Side-chain swaps in a minibinder modelled against a sulfhydryl oxidase

The target was a sulfhydryl oxidase from Eutreptiella gymnastica, or possibly one domain of that protein. Enzymes of this kind form disulfide bonds.

Target sequence: MSDDHVERVSPESLGRAGWTILHGFAAAYPRQPDAEQRKEMETFLTSWSNLYPCKHCAAHMRDCMEDDPPRLQSRDELSIWMCELHNKVNDLLDKPLFDCSLGAIMDRWTPGGRRKPRANRAKLHDNLDCETTFCPEERRSG

Starting minibinder, 77 residues: MTIPELGRYLRRNAKSIMDKIREMTPDELLAIGFTEKQVRLIKAFNGFELWAYIKDAQEEGNRALLENFYTVALIGQ

The site lay on the target's helices. One stretch supplied Lys55, His56, Cys57, Ala59, His60, Arg62 and the acidic Asp63, Glu66 and Asp67; another supplied Asp91, Leu92 and Leu93, with Asp94 alongside. The starting binder presented arginines and a lysine from helix 1 to the acidic residues, while helix 4 lay against the histidines and leucines. All structures and outcomes described here were computed, and no affinity measurement supports them. Each variant carried a single swap and was compared with the working design, the best sequence up to that point.

1. Swapping binder Trp51 to Tyr, in helix 4, gave a variant that outperformed the starting design in silico. The tryptophan had rested against target His56, Ala59, His60 and Asp63. Tyrosine kept the packing on His60 and Asp63 and added hydrogen bonds to Asp63 and to the backbone of Ala59 and His60. A ring tipped with a hydroxyl probably suited this partly polar surface better than the broader indole. Tyr51 was carried forward.

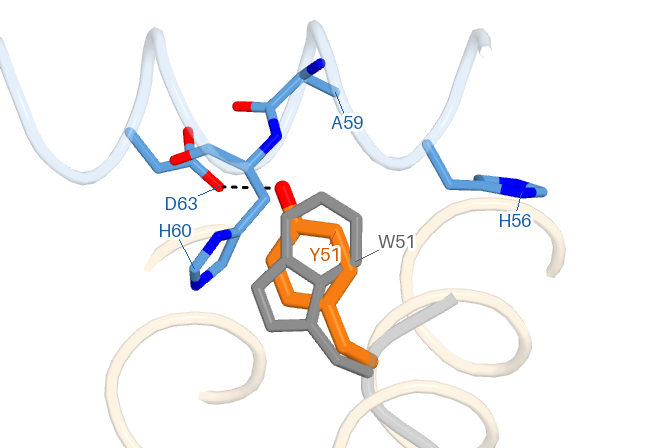
Binder Trp51 to Tyr, with the old side chain in gray, the new one in orange, and target His56, Ala59, His60 and Asp63 in blue. The close-ups each come from a single predicted structure, whose polar contacts are dashed; the text goes by what most predictions agree on, which may be fewer bonds.

2. Binder Gly47 to Tyr, also in helix 4, was expected to reduce affinity. The glycine had formed a backbone-to-backbone hydrogen bond with target Leu92. Tyrosine lay against Leu92 and Asp94 but lacked that bond, and binder Arg22 lost its salt bridge to Asp94. Having no side chain, glycine presumably let the main chains approach closely, and it was retained.

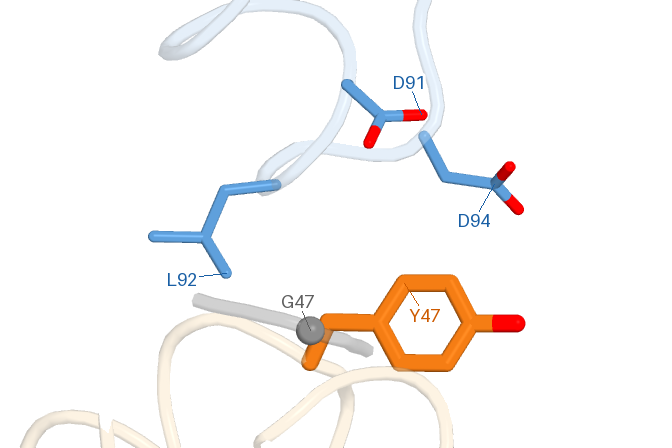
Binder Gly47 to Tyr beside target Asp91, Leu92 and Asp94.

3. With Asp56 to Leu in helix 4, the binder underperformed the working design by a wide margin in silico. The aspartate had been hydrogen-bonded to target His56, whereas leucine, which has no polar group to offer, found no lasting partner. Other contacts went too, including the backbone bond from binder Phe48 to target Leu92 and the salt bridge from binder Glu59 to target Lys55. These losses suggested that Asp56 helped to seat the whole helix, and the swap was discarded.

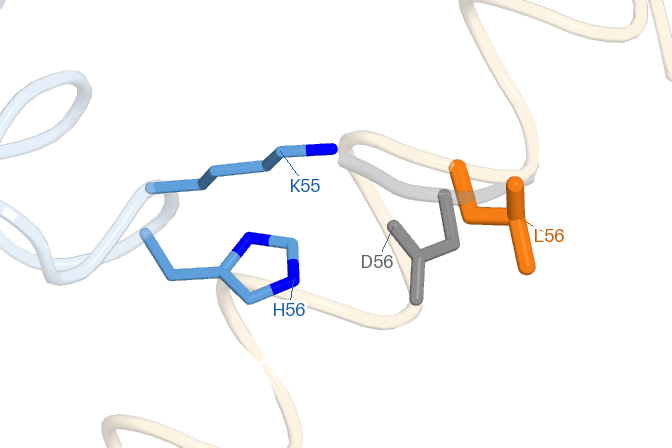
Binder Asp56 to Leu near target Lys55 and His56.

4. In helix 1, binder Arg11 to Tyr was expected to reduce affinity greatly. Arginine had formed a salt bridge with target Asp63. Tyrosine still reached that residue, packing on it and forming a hydrogen bond, and binder Lys55 picked up a salt bridge to it. Neither made up the difference, which pointed to a need for positive charge at position 11 itself. Arg11 stayed.

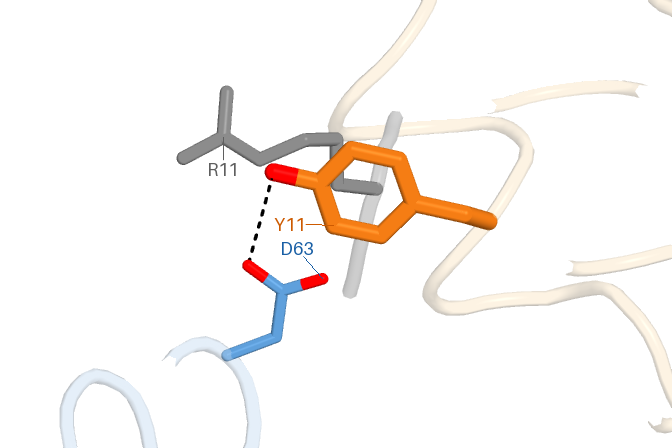
Binder Arg11 to Tyr opposite target Asp63.

5. The swap of binder Lys55 to Tyr, in helix 4, was expected to enhance affinity. Both side chains packed on target His56 and Ala59, but a flat, neutral ring may have covered them better than a flexible, charged chain. In helix 1, binder Arg12 also gained packing, a salt bridge and a backbone hydrogen bond at target Asp63, so part of the benefit may have been indirect. Although binder Glu59 lost its salt bridge to the target's own Lys55, this variant, with Tyr51 and Tyr55, became the working design.

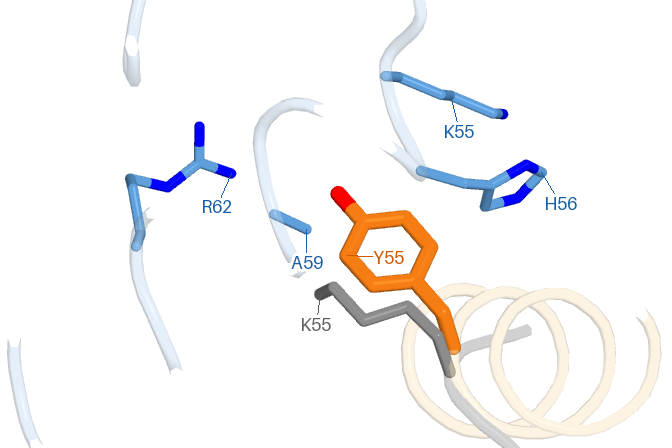
Binder Lys55 to Tyr with target Lys55, His56, Ala59 and Arg62.

6. Changing the new binder Tyr55 to Ser produced a variant that underperformed in silico. Where the ring had covered target His56 and Ala59, serine only grazed His56. Binder Glu59 regained its salt bridge to target Lys55, but Arg12 lost its bond to the target backbone at Asp63. Serine was evidently too short to span this surface, and Tyr55 was kept.

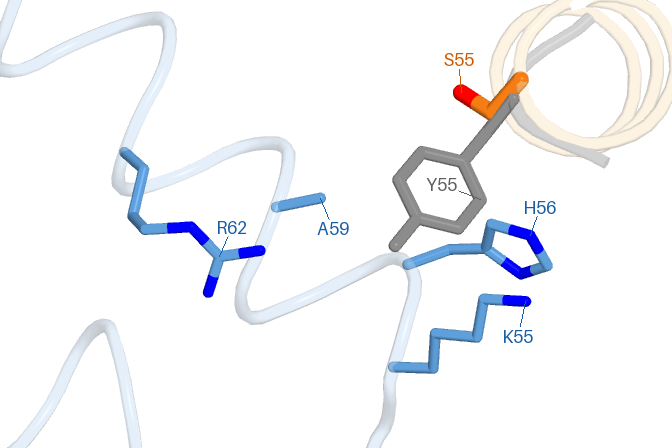
Binder Tyr55 to Ser with target Lys55, His56, Ala59 and Arg62.

7. A large drop in affinity was predicted for binder Gly47 to Leu. Like tyrosine before it, leucine packed on target Leu92 at the cost of the backbone hydrogen bond, and this time binder Arg12 also came away from target Asp63. Aromatic and aliphatic side chains had now broken the same bond, suggesting that there was little room for either. Gly47 remained.

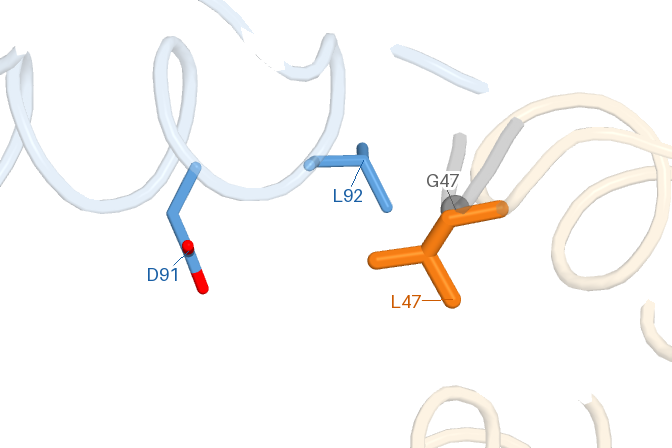
Binder Gly47 to Leu beside target Asp91 and Leu92.

8. Binder Ala52 to Leu, in helix 4, heavily underperformed the working design in silico. Alanine and leucine both packed on target His56, so the added bulk brought no new partner. Meanwhile binder Arg12 lost its hold on target Asp63. The larger side chain may have pushed the binder out of its seating, with effects reaching helix 1. The swap was not adopted.

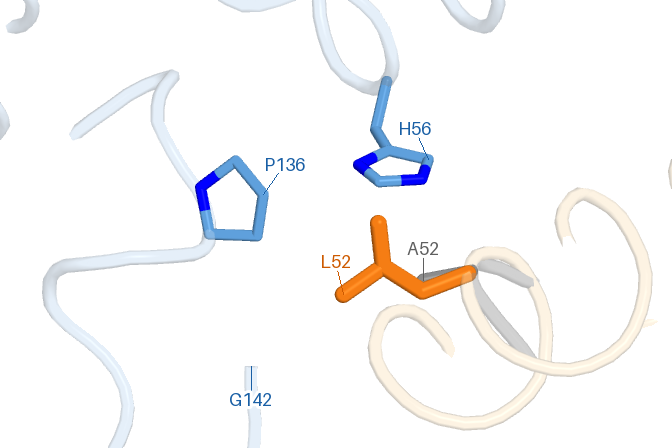
Binder Ala52 to Leu with target His56, Pro136 and Gly142, the old binder being laid onto the new pose.

9. Replacing binder Arg11 with Val was expected to reduce affinity sharply. The short, uncharged valine hardly reached target Asp63, and the salt bridge disappeared. Binder Arg8 also lost its salt bridge to target Asp67, and Arg12 loosened at Asp63. Together with the tyrosine variant, this suggested that Arg11 anchored helix 1 through both its length and its charge, and it was again retained.

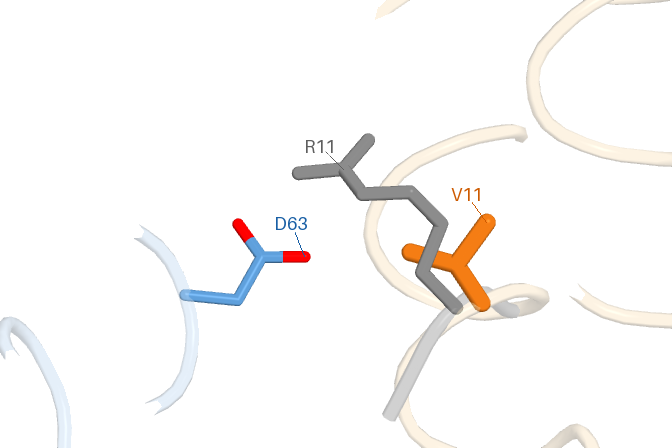
Binder Arg11 to Val opposite target Asp63.

10. Binder Arg8 to Ala, in helix 1, left the expected affinity essentially unchanged. The arginine had formed salt bridges with target Glu66 and Asp67, and alanine made no persistent contact. Those bridges may have been dispensable because binder Arg12 reached the same acidic residues, and a restored salt bridge from binder Glu59 to target Lys55 may have offered some compensation. With no gain, the working design kept Arg8.

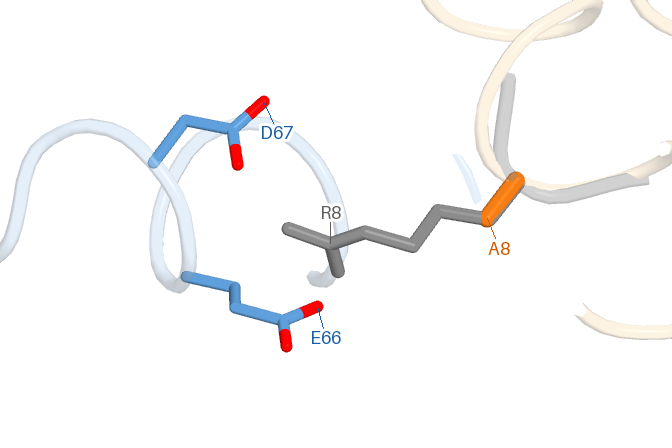
Binder Arg8 to Ala near target Glu66 and Asp67.

11. At the same position, binder Arg8 to Tyr underperformed in silico. Tyrosine traded the salt bridges for packing on target Asp63 and Glu66 and a hydrogen bond to Asp67, while binder Arg12 lost its salt bridges to Asp63 and Glu66. Since alanine had been tolerated, the missing charge was an unlikely explanation on its own. More plausibly, the ring intruded on the surface used by Arg12. The variant was set aside.

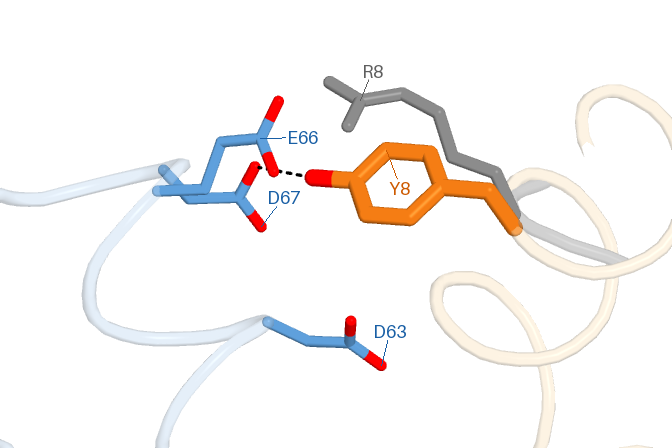
Binder Arg8 to Tyr against target Asp63, Glu66 and Asp67.

12. Lower affinity was expected from binder Asn46 to Thr, in the loop just before helix 4. Asparagine had brushed target Leu92 and Leu93, and threonine brushed Leu92 and Asp94. Elsewhere, binder Lys15 gained a salt bridge to target Asp94, and binder Asp56 stopped packing on target His56. These small shifts did not clearly explain the result, though a branched residue might have altered the loop leading into Gly47. Asn46 was kept.

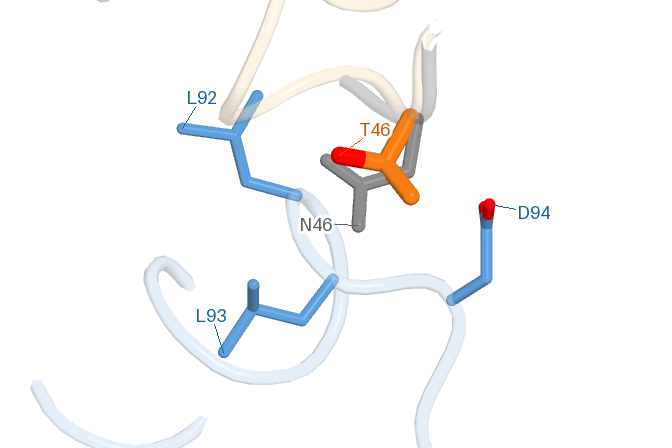
Binder Asn46 to Thr near target Leu92, Leu93 and Asp94.

13. The variant carrying binder Ala52 to Asn underperformed the working design in silico. Asparagine packed on target His56 as alanine had, but binder Arg12 again lost its contacts with target Asp63. A polar and a nonpolar replacement had caused the same distant disturbance, which implicated their size, although the penalty here was smaller than with leucine. Ala52 stayed in place.

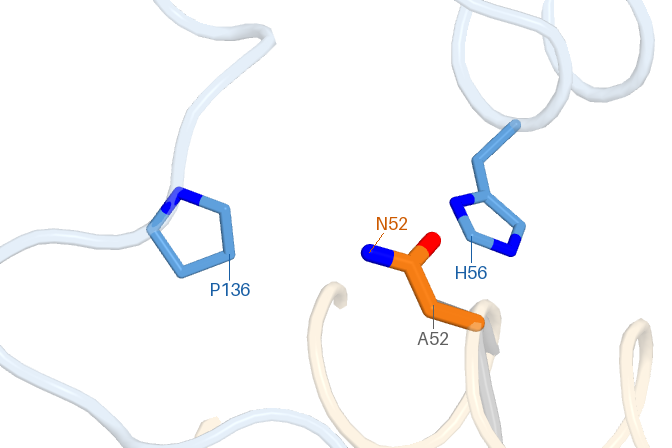
Binder Ala52 to Asn with target His56 and Pro136, the old binder being laid onto the new pose.

14. Binder Lys15 to Asn, in helix 1, was expected to reduce affinity. Lysine had packed on target Asp91, formed a salt bridge with it and hydrogen-bonded to its backbone. Asparagine managed a hydrogen bond to Asp91 and some packing on Leu92, but could not pair charges. A long, basic side chain appeared better matched to this acidic residue, so Lys15 was retained.

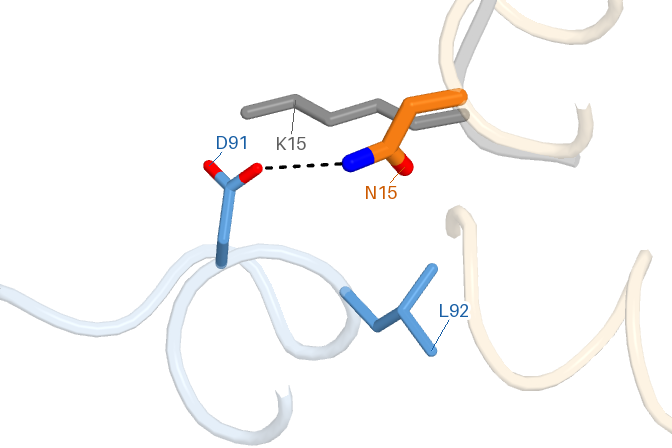
Binder Lys15 to Asn beside target Asp91 and Leu92.

15. In helix 4, binder Phe48 to Leu performed about as well as the working design in silico. Phenylalanine had touched target His56, Cys57, His60, Leu92 and Leu93, and had made a backbone hydrogen bond with Leu92. Leucine kept only the packing on Leu92 and Leu93, while binder Tyr51 gained packing on target Ala59. The contacts did not fully explain why so much could be lost at no evident cost; covering the target's leucines may have been the main role of this position. Phe48 was left unchanged.

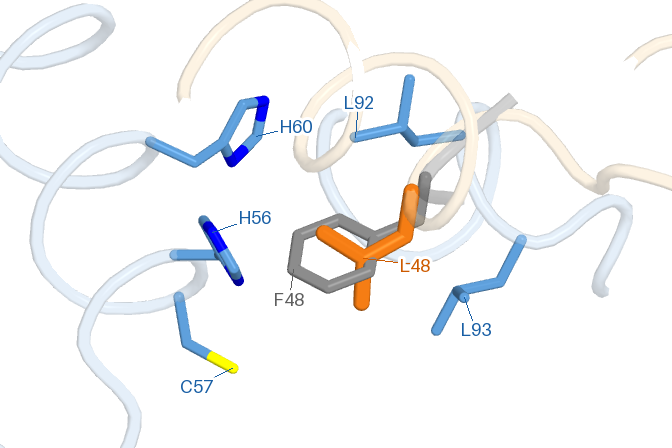
Binder Phe48 to Leu among target His56, Cys57, His60, Leu92 and Leu93.

16. Swapping binder Tyr51 to Thr was expected to reduce affinity severely. Threonine touched only target Leu92, giving up the packing on His60 and the hydrogen bonds to Ala59, His60 and Asp63. Binder Arg12 lost its contacts with Asp63 as well. A hydroxyl apparently helped only when a ring held it far enough out to reach these partners. Tyr51 was preserved.

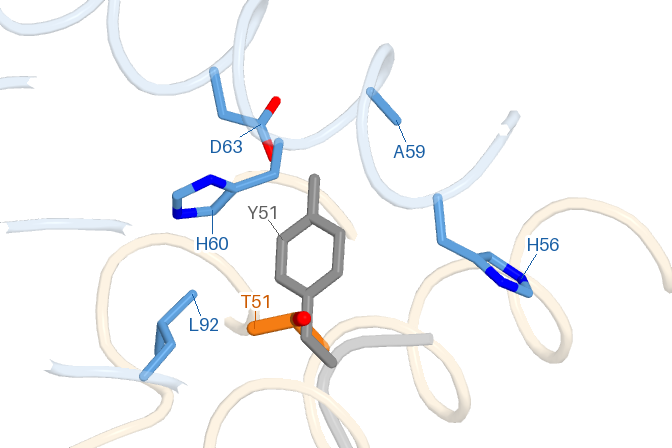
Binder Tyr51 to Thr with target His56, Ala59, His60, Asp63 and Leu92.

17. Binder Arg8 to Gln underperformed in silico and was not adopted. In place of the salt bridges to target Glu66 and Asp67, glutamine made only glancing contact with Glu66, and binder Arg12 lost its hydrogen bond to the backbone of target Asp63. The tolerated alanine variant had lost these same interactions, so they could not readily account for the poorer outcome.

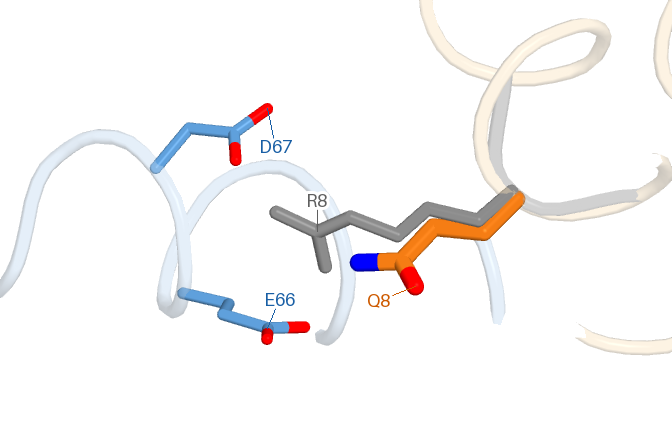
Binder Arg8 to Gln near target Glu66 and Asp67.

The best design overall was that of variant 5, which combined Trp51 to Tyr with Lys55 to Tyr. It far outperformed the starting design in silico, and its interface was predicted with confidence.

Final sequence: MTIPELGRYLRRNAKSIMDKIREMTPDELLAIGFTEKQVRLIKAFNGFELYAYIYDAQEEGNRALLENFYTVALIGQ

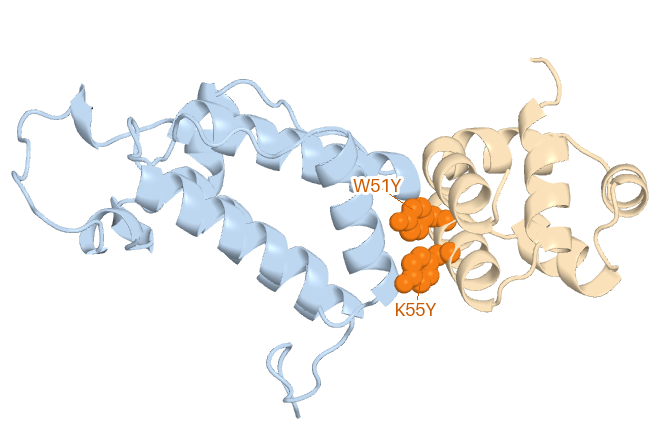
The final complex, with the target in pale blue, the binder in pale orange and the changed side chains, Tyr51 and Tyr55, as orange spheres.

Against this target, the predictions favored long, basic side chains on binder helix 1: Arg11 facing target Asp63, and Lys15 facing Asp91. Binder Arg12 was never swapped, but its contacts with Asp63 weakened in many poorer variants, and in the neutral ones at times, so it was at most a suggestive marker of good seating. Position 8 accepted arginine or alanine, but fared worse with tyrosine or glutamine.

On helix 4, the predictions favored Tyr51 for packing and hydrogen bonding around target Ala59, His60 and Asp63, Tyr55 for covering His56 and Ala59, and Asp56 as a polar partner for target His56 and Lys55. Either phenylalanine or leucine at binder position 48 served to cover target Leu92 and Leu93, and asparagine was preferred to threonine at position 46. The swaps to avoid, by these predictions, were those that added bulk at binder Gly47 or Ala52, shortened either tyrosine, or removed the charge from Arg11, Lys15 or Asp56.